Minibinder variants against arsenate reductase

The target is arsenate reductase from Pseudomonadota.

Target sequence: MLPTLNGIKTCDTCRKAAKALEAAGRAHRVRDLRDDALKAEEAGAWLDQIGADRLVNRRSTTWRNLGEADRAVVEAAIAGTGDRAALAALLAREPTLIKRPVFTDEDGRVVALGFDPPAKAALGI

Starting binder sequence: SFDELEPYRDDFFDLDRRIRRARRQGGRGVSREEEELYERFMRLMPGVDEEDDNRDFHEVVERMSRRGQRRFLRELRRLARLMRRLQ

The two are predicted to dock like this:
Amino acid sequence: MLPTLNGIKTCDTCRKAAKALEAAGRAHRVRDLRDDALKAEEAGAWLDQIGADRLVNRRSTTWRNLGEADRAVVEAAIAGTGDRAALAALLAREPTLIKRPVFTDEDGRVVALGFDPPAKAALGI
Amino acid sequence: SFDELEPYRDDFFDLDRRIRRARRQGGRGVSREEEELYERFMRLMPGVDEEDDNRDFHEVVERMSRRGQRRFLRELRRLARLMRRLQ
């Protein structure tokens, strides 16, 4: 399986993950979400697989600076009452809200999120 | 530009990791000078959640004014030089 590391090239954890995979000799692709933008449909698929609570990083600087309307979109989705399409569009527009890295397989399915021990195990390192 | 940060990011992340470990262990494993350098750097980024695993200097710096960005880069270069002398 050839995973894609979907992240932001300047993000601490994304850089750590890329270096660890390189050091382990693990083939992978790197996608920078600012350079190769996430489409709303793609974000929606990630939300369907992971859920808003796991996918949205509410510790991020971007979260802290969100306008009231956008924050409400996220909170409603986490509560299960929101407009999922609105959240998908927001994540496509503001990729720094996304918990990173997101590892996808060649079919675009999410295989790991972040870079903790469970994520490393899923990646075979 | 933020590409100018690249030579210094690994040094900072190494220091950040050491500082966080030391704080969990009662201060052992870092010097006072290293802690002071880290604190000065963190003062350039007020409001950053230290528990955010996805910390990203670009995310913080892009919200600064142009003048603030130039100041941030100057201080980062100064701190990186000091860190290298402490090794």

All structures and effects on binding are computed estimates, and none has been measured.

The first trial is D52E, which taken alone is predicted to bind less tightly than the template (the best design so far, here the starting binder). Binder position 52 lies in a loop, and glutamate keeps its charge while adding a methylene. Neither version can be placed reliably on the target, so contacts cannot explain the difference. D52 stays.

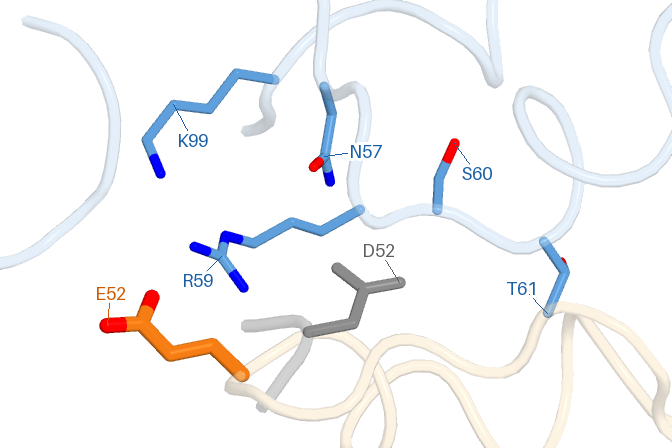
D52E near target N57, R59, S60, T61 and K99, with the old side chain in gray, the new one in orange and target residues in blue. Dashes in these pictures mark polar contacts in a single prediction; the text goes by what most predictions agree on, which may be fewer bonds.

For D49T, the prediction is a looser binder than the template. Threonine removes a negative charge from the same binder loop and adds a branch close to the backbone. The binding mode is again uncertain before and after, which leaves the cause open. The template is unchanged.

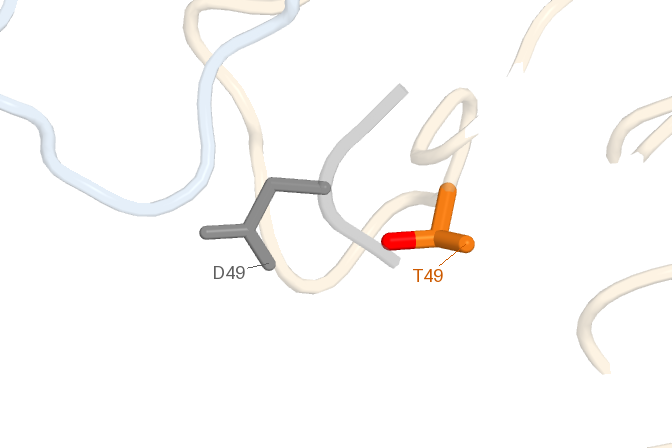
D49T, with the old binder laid onto the new pose and no target residue close enough to draw.

With R9I in place, predicted binding rises. The binder now takes a defined position, with I9 in its first helix resting against target T10 and R15. An arginine here would bring a positive charge close to target R15, so isoleucine plausibly replaces repulsion with nonpolar packing. This variant becomes the template.

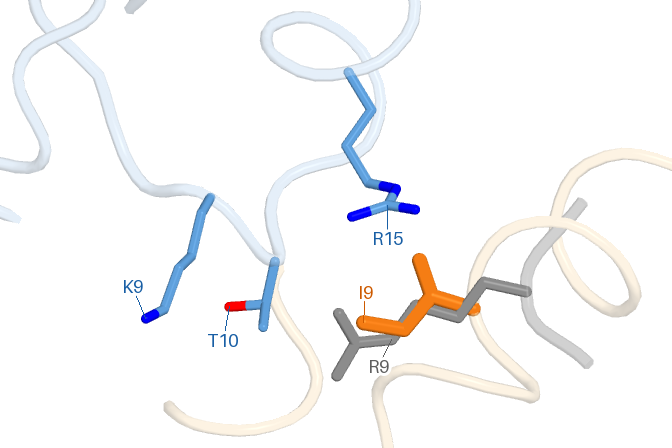
R9I beside target K9, T10 and R15.

With E59D installed, the design is expected to be an inferior binder. In the binder's third helix, E59 packs against target T61, T62 and T96, hydrogen bonds to the backbone of T61 and T62, and makes a further hydrogen bond to T62. D59 retains only that last bond, probably because the shorter side chain cannot reach as far among the threonines. E59 is kept.

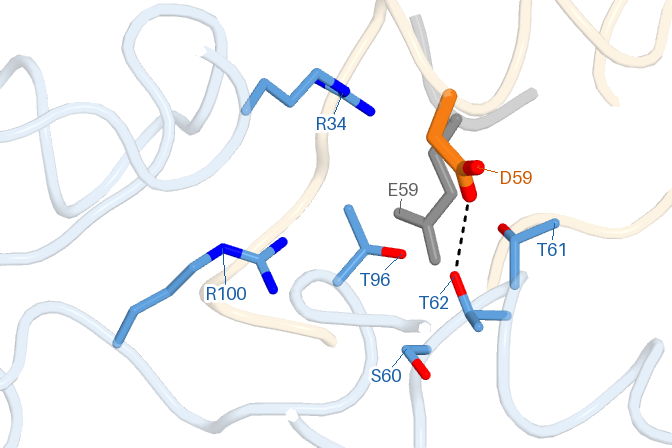
E59D with nearby target residues, including T61, T62 and T96.

The binder with G47K+D52S is predicted to bind far less avidly than the template. In the binder's loop, the G47 backbone hydrogen bonds to target R64, while D52 hydrogen bonds to target N57 and lies against R59. The variant has no dependable placement. Lysine may restrict the loop or repel the target's arginines, and serine may be a poor stand-in for the carboxylate, but the effects cannot be separated. Both substitutions are dropped.

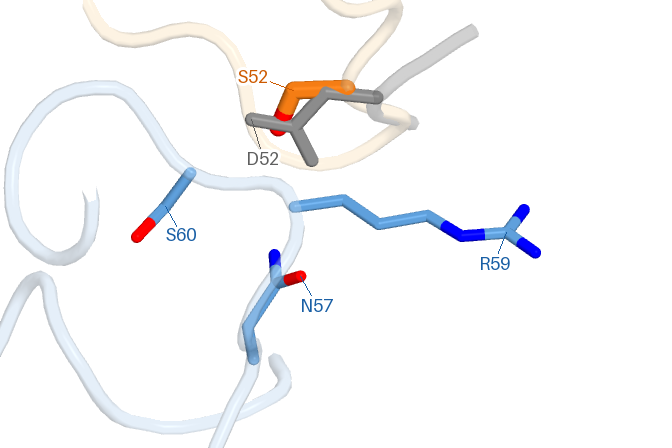
D52S beside target N57, R59 and S60.

D56R amounts to a large downgrade in modelled binding. Binder loop residue D56 forms a salt bridge with target R34, hydrogen bonds to T10 and touches both T10 and C11. With arginine there, the model no longer settles on a binding mode. The likely cause is that a short acid paired with a target arginine gives way to a long side chain that repels it. The template keeps D56.

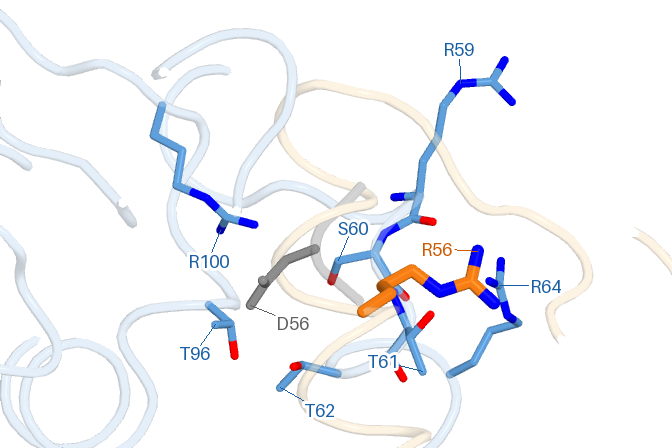
D56R laid onto the earlier design's pose, with target residues including R59, T61, R64 and R100.

Taken together, D49G+F57Y is predicted to bind much less tightly than the template. Binder D49 lies against target R59 and forms a salt bridge with it, whereas F57, in the binder's third helix, only grazes target T10. The variant's position on the target is uncertain. Losing the bridge and loosening the loop could account for this, although the added tyrosine hydroxyl may also contribute. Neither substitution is retained.

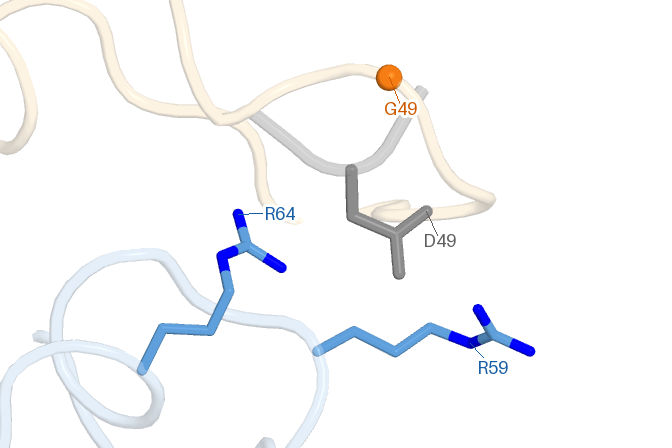
D49G laid onto the earlier design's pose, near target R59 and R64.

For N54D+E59A, the computed outcome is a far looser binder. Binder loop residue N54 fits against target C11 and R100, with hydrogen bonds to R100 that involve the backbone of each partner. Aspartate has a similar shape but lacks the amide's hydrogen bond donor, and alanine removes the carboxylate that binder E59 offers the target's threonines. Either change could explain why the variant cannot be placed with confidence. The template stands.

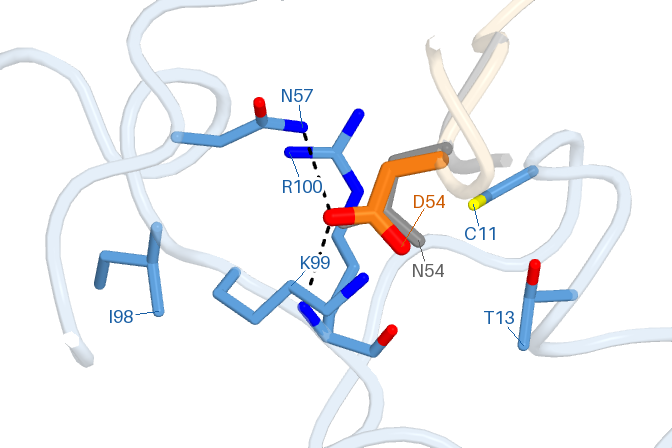
N54D among target residues including C11, T13, K99 and R100.

With H58Q in place, predicted binding rises sharply. In the binder's third helix, H58 touches target R34 and hydrogen bonds to it; Q58 gives up that bond but packs against both R34 and T10. Elsewhere, binder F57 gains a backbone-to-backbone hydrogen bond with target T10, binder R20 a salt bridge with target D12, and binder R63 a contact with target T61. In exchange, binder R55 loses its bridge to D12, D56 its packing against T10, and E59 its bond to the T61 backbone. The more flexible glutamine may let the binder seat itself better around target T10. H58Q joins the template.

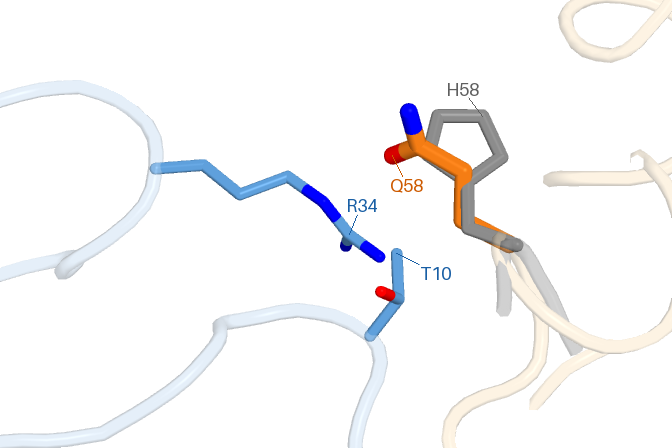
H58Q beside target T10 and R34.

With Q58E installed, the design is expected to be a roughly equivalent binder. E58 preserves the packing against target T10 and R34 and adds a salt bridge to R34. The cost of stripping water from the charges may cancel the attraction, which suggests that shape matters more than charge here. The template keeps Q58.

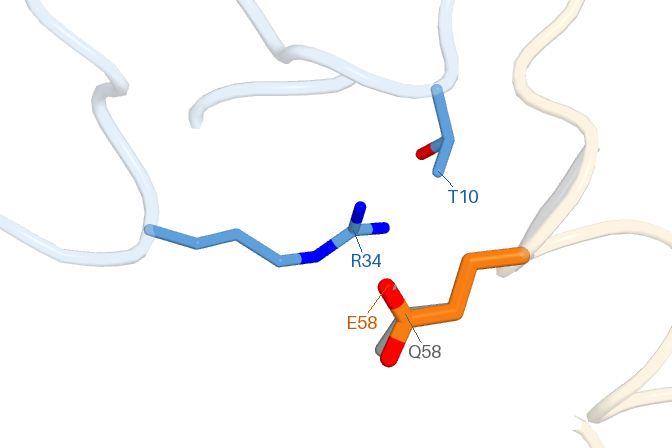
Q58E beside target T10 and R34.

The binder with F2N+Q58W is predicted to bind far less avidly than the template. F2, in the binder's first helix, rests on target T10, while N2 finds no lasting contact. Binder W58 still touches target R34 but also leaves T10. Binder F57 loses its backbone bond to T10 and binder D53 its salt bridge to target K99, although binder R55 regains its bridge to target D12 and D56 its packing against T10. This partly reverses the shift seen with H58Q and suggests a poorer fit around T10, to which either substitution could contribute. Both are dropped.

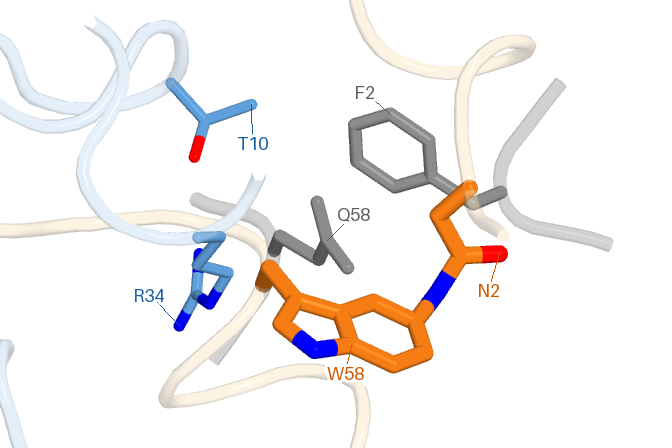
F2N+Q58W with target T10 and R34.

D10Y+D52Y is a large downgrade in modelled binding. D10, in the binder's first helix, forms salt bridges with target R15 and K19, and binder D52 engages target N57 and R59. With both tyrosines present, no clear binding mode emerges. Bulky neutral rings probably suit these basic patches less well than small acids do, though the share of each is unknown. Both aspartates stay.

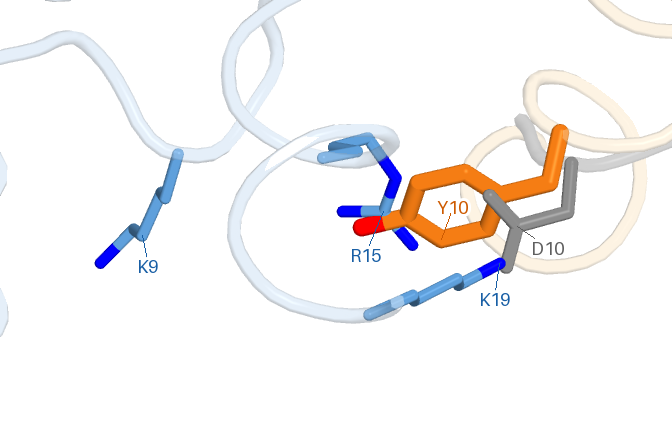
D10Y laid onto the earlier design's pose, near target K9, R15 and K19.

Taken alone, N54W is predicted to bind much less tightly than the template. The close fit of binder N54 against target C11 and R100 gives way to an uncertain placement of the whole binder. Tryptophan is probably too large for the site and unable to reproduce the amide's hydrogen bonding. This single substitution shows that position 54 is sensitive in its own right, and N54 is kept.

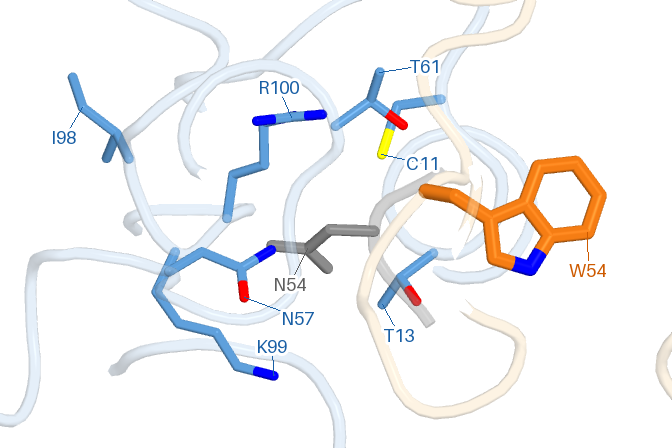
N54W laid onto the earlier design's pose, among target residues including C11, I98, K99 and R100.

For F2W+R55L, the prediction is a tighter binder than the template. Binder W2 lies against target T10 as F2 does, and in the loop L55 keeps the backbone-to-backbone hydrogen bond that R55 makes with target D12. Binder R20 loses its salt bridge to D12, so the contacts do not explain the gain. The larger ring may cover T10 better, or leucine may favor the bound loop shape, but neither is tested alone. Both are carried forward.

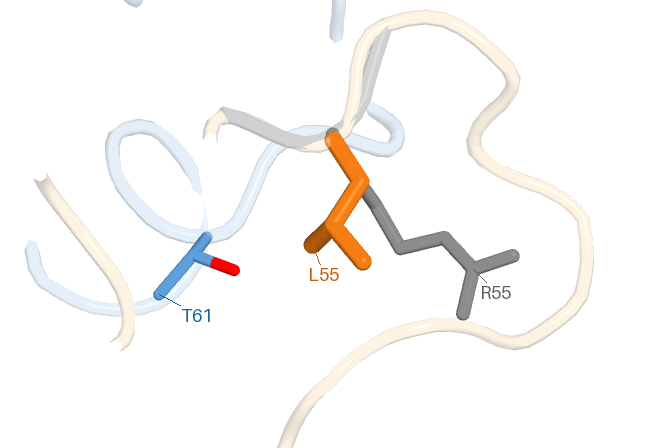
R55L with target T61.

With R17E+R63M in place, predicted binding falls steeply. R17, in the binder's first helix, forms a salt bridge with target D12, and R63, in its third helix, lies against target T61 and N65. The variant cannot be positioned reliably. Glutamate would set a negative charge against D12, a plausible cause, though methionine may also suit the polar T61 and N65 poorly. The template keeps both arginines.

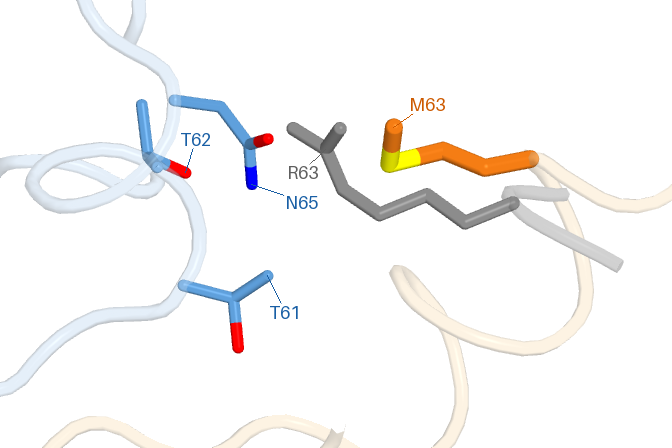
R63M laid onto the earlier design's pose, near target T61, T62 and N65.

With F13L+R63W installed, the design is expected to be a far inferior binder. F13, in the binder's first helix, spans target C11, D12 and R15, whereas L13 only brushes R15. Binder W63 keeps the contacts with target T61 and N65, and binder E59 regains its bond to the T61 backbone. Along the first helix, however, I9 leaves target T10 and R15, D10 loses its bridge to target K19, and R17 comes close to that lysine's like charge. The pattern suggests that the phenyl ring helps seat this helix, although an effect of R63W cannot be excluded. Neither substitution is kept.

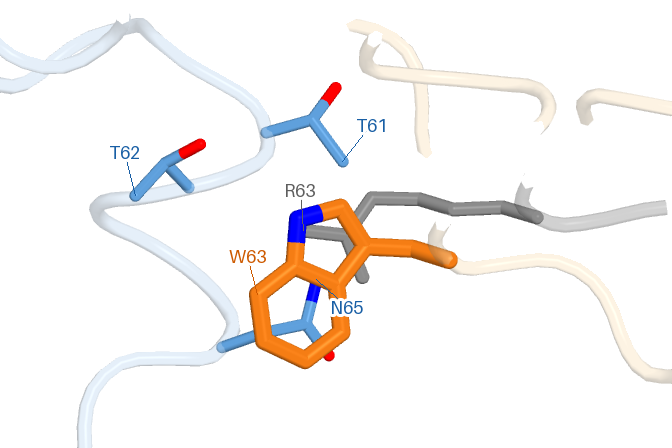
R63W beside target T61, T62 and N65.

The binder with D16R is predicted to bind more avidly than the template. D16, in the binder's first helix, sits close to another acid, target D12, while R16 forms a salt bridge with it. Binder D49 loses its packing and salt bridge with target R64, and binder D53 its bridge with target K99, but turning repulsion into attraction appears to outweigh those losses. D16R joins the template.

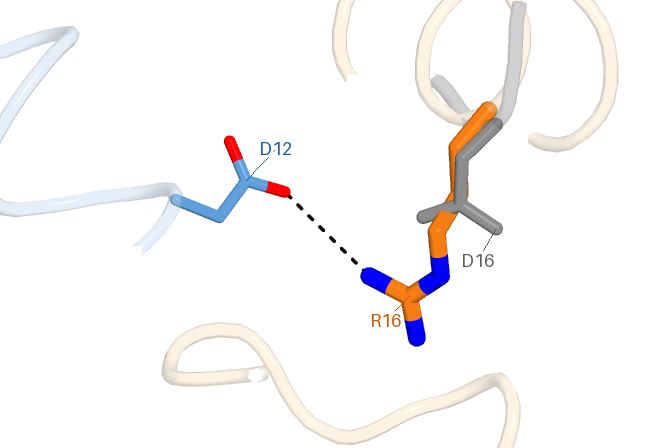
D16R beside target D12.

The highest-ranked variant in the series is F2W+R9I+D16R+R55L+H58Q. Its interface is modelled with confidence, and it is predicted to bind far better than the starting design.

Final binder sequence: SWDELEPYIDDFFDLRRRIRRARRQGGRGVSREEEELYERFMRLMPGVDEEDDNLDFQEVVERMSRRGQRRFLRELRRLARLMRRLQ

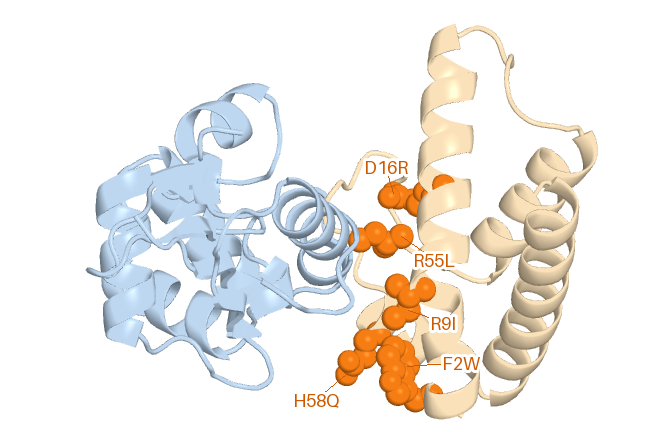
The whole final complex, with the target in pale blue, the binder in pale orange and side chains that differ from the start as orange spheres.

The predictions favor a binder whose first helix lays nonpolar side chains over target T10, C11 and R15: an aromatic ring at position 2, isoleucine at 9 and phenylalanine at 13. The surrounding charges should complement the target locally, with an acid at binder position 10 for target R15 and K19, and arginines at 16 and 17 for target D12.

In the binder's loop, they favor glycine at 47, aspartates at 49 and 52 beside target R59, a compact asparagine at 54 against target C11 and R100, and aspartate at 56 for target R34. Position 55 bonds through its backbone and accepts leucine. In the third helix, the preference is for glutamine or glutamate at 58 against target T10 and R34, the full reach of glutamate at 59 for target T61, T62 and T96, and retention of F57 and R63. The preferences at 2, 10, 13, 17, 47, 55, 57 and 63 rest on paired substitutions and are less certain.

The predictions argue against placing like charges opposite target D12, R15 or R34, shortening the side chain at binder position 59, and putting a bulky ring at 54 or, possibly, at 52 or 58.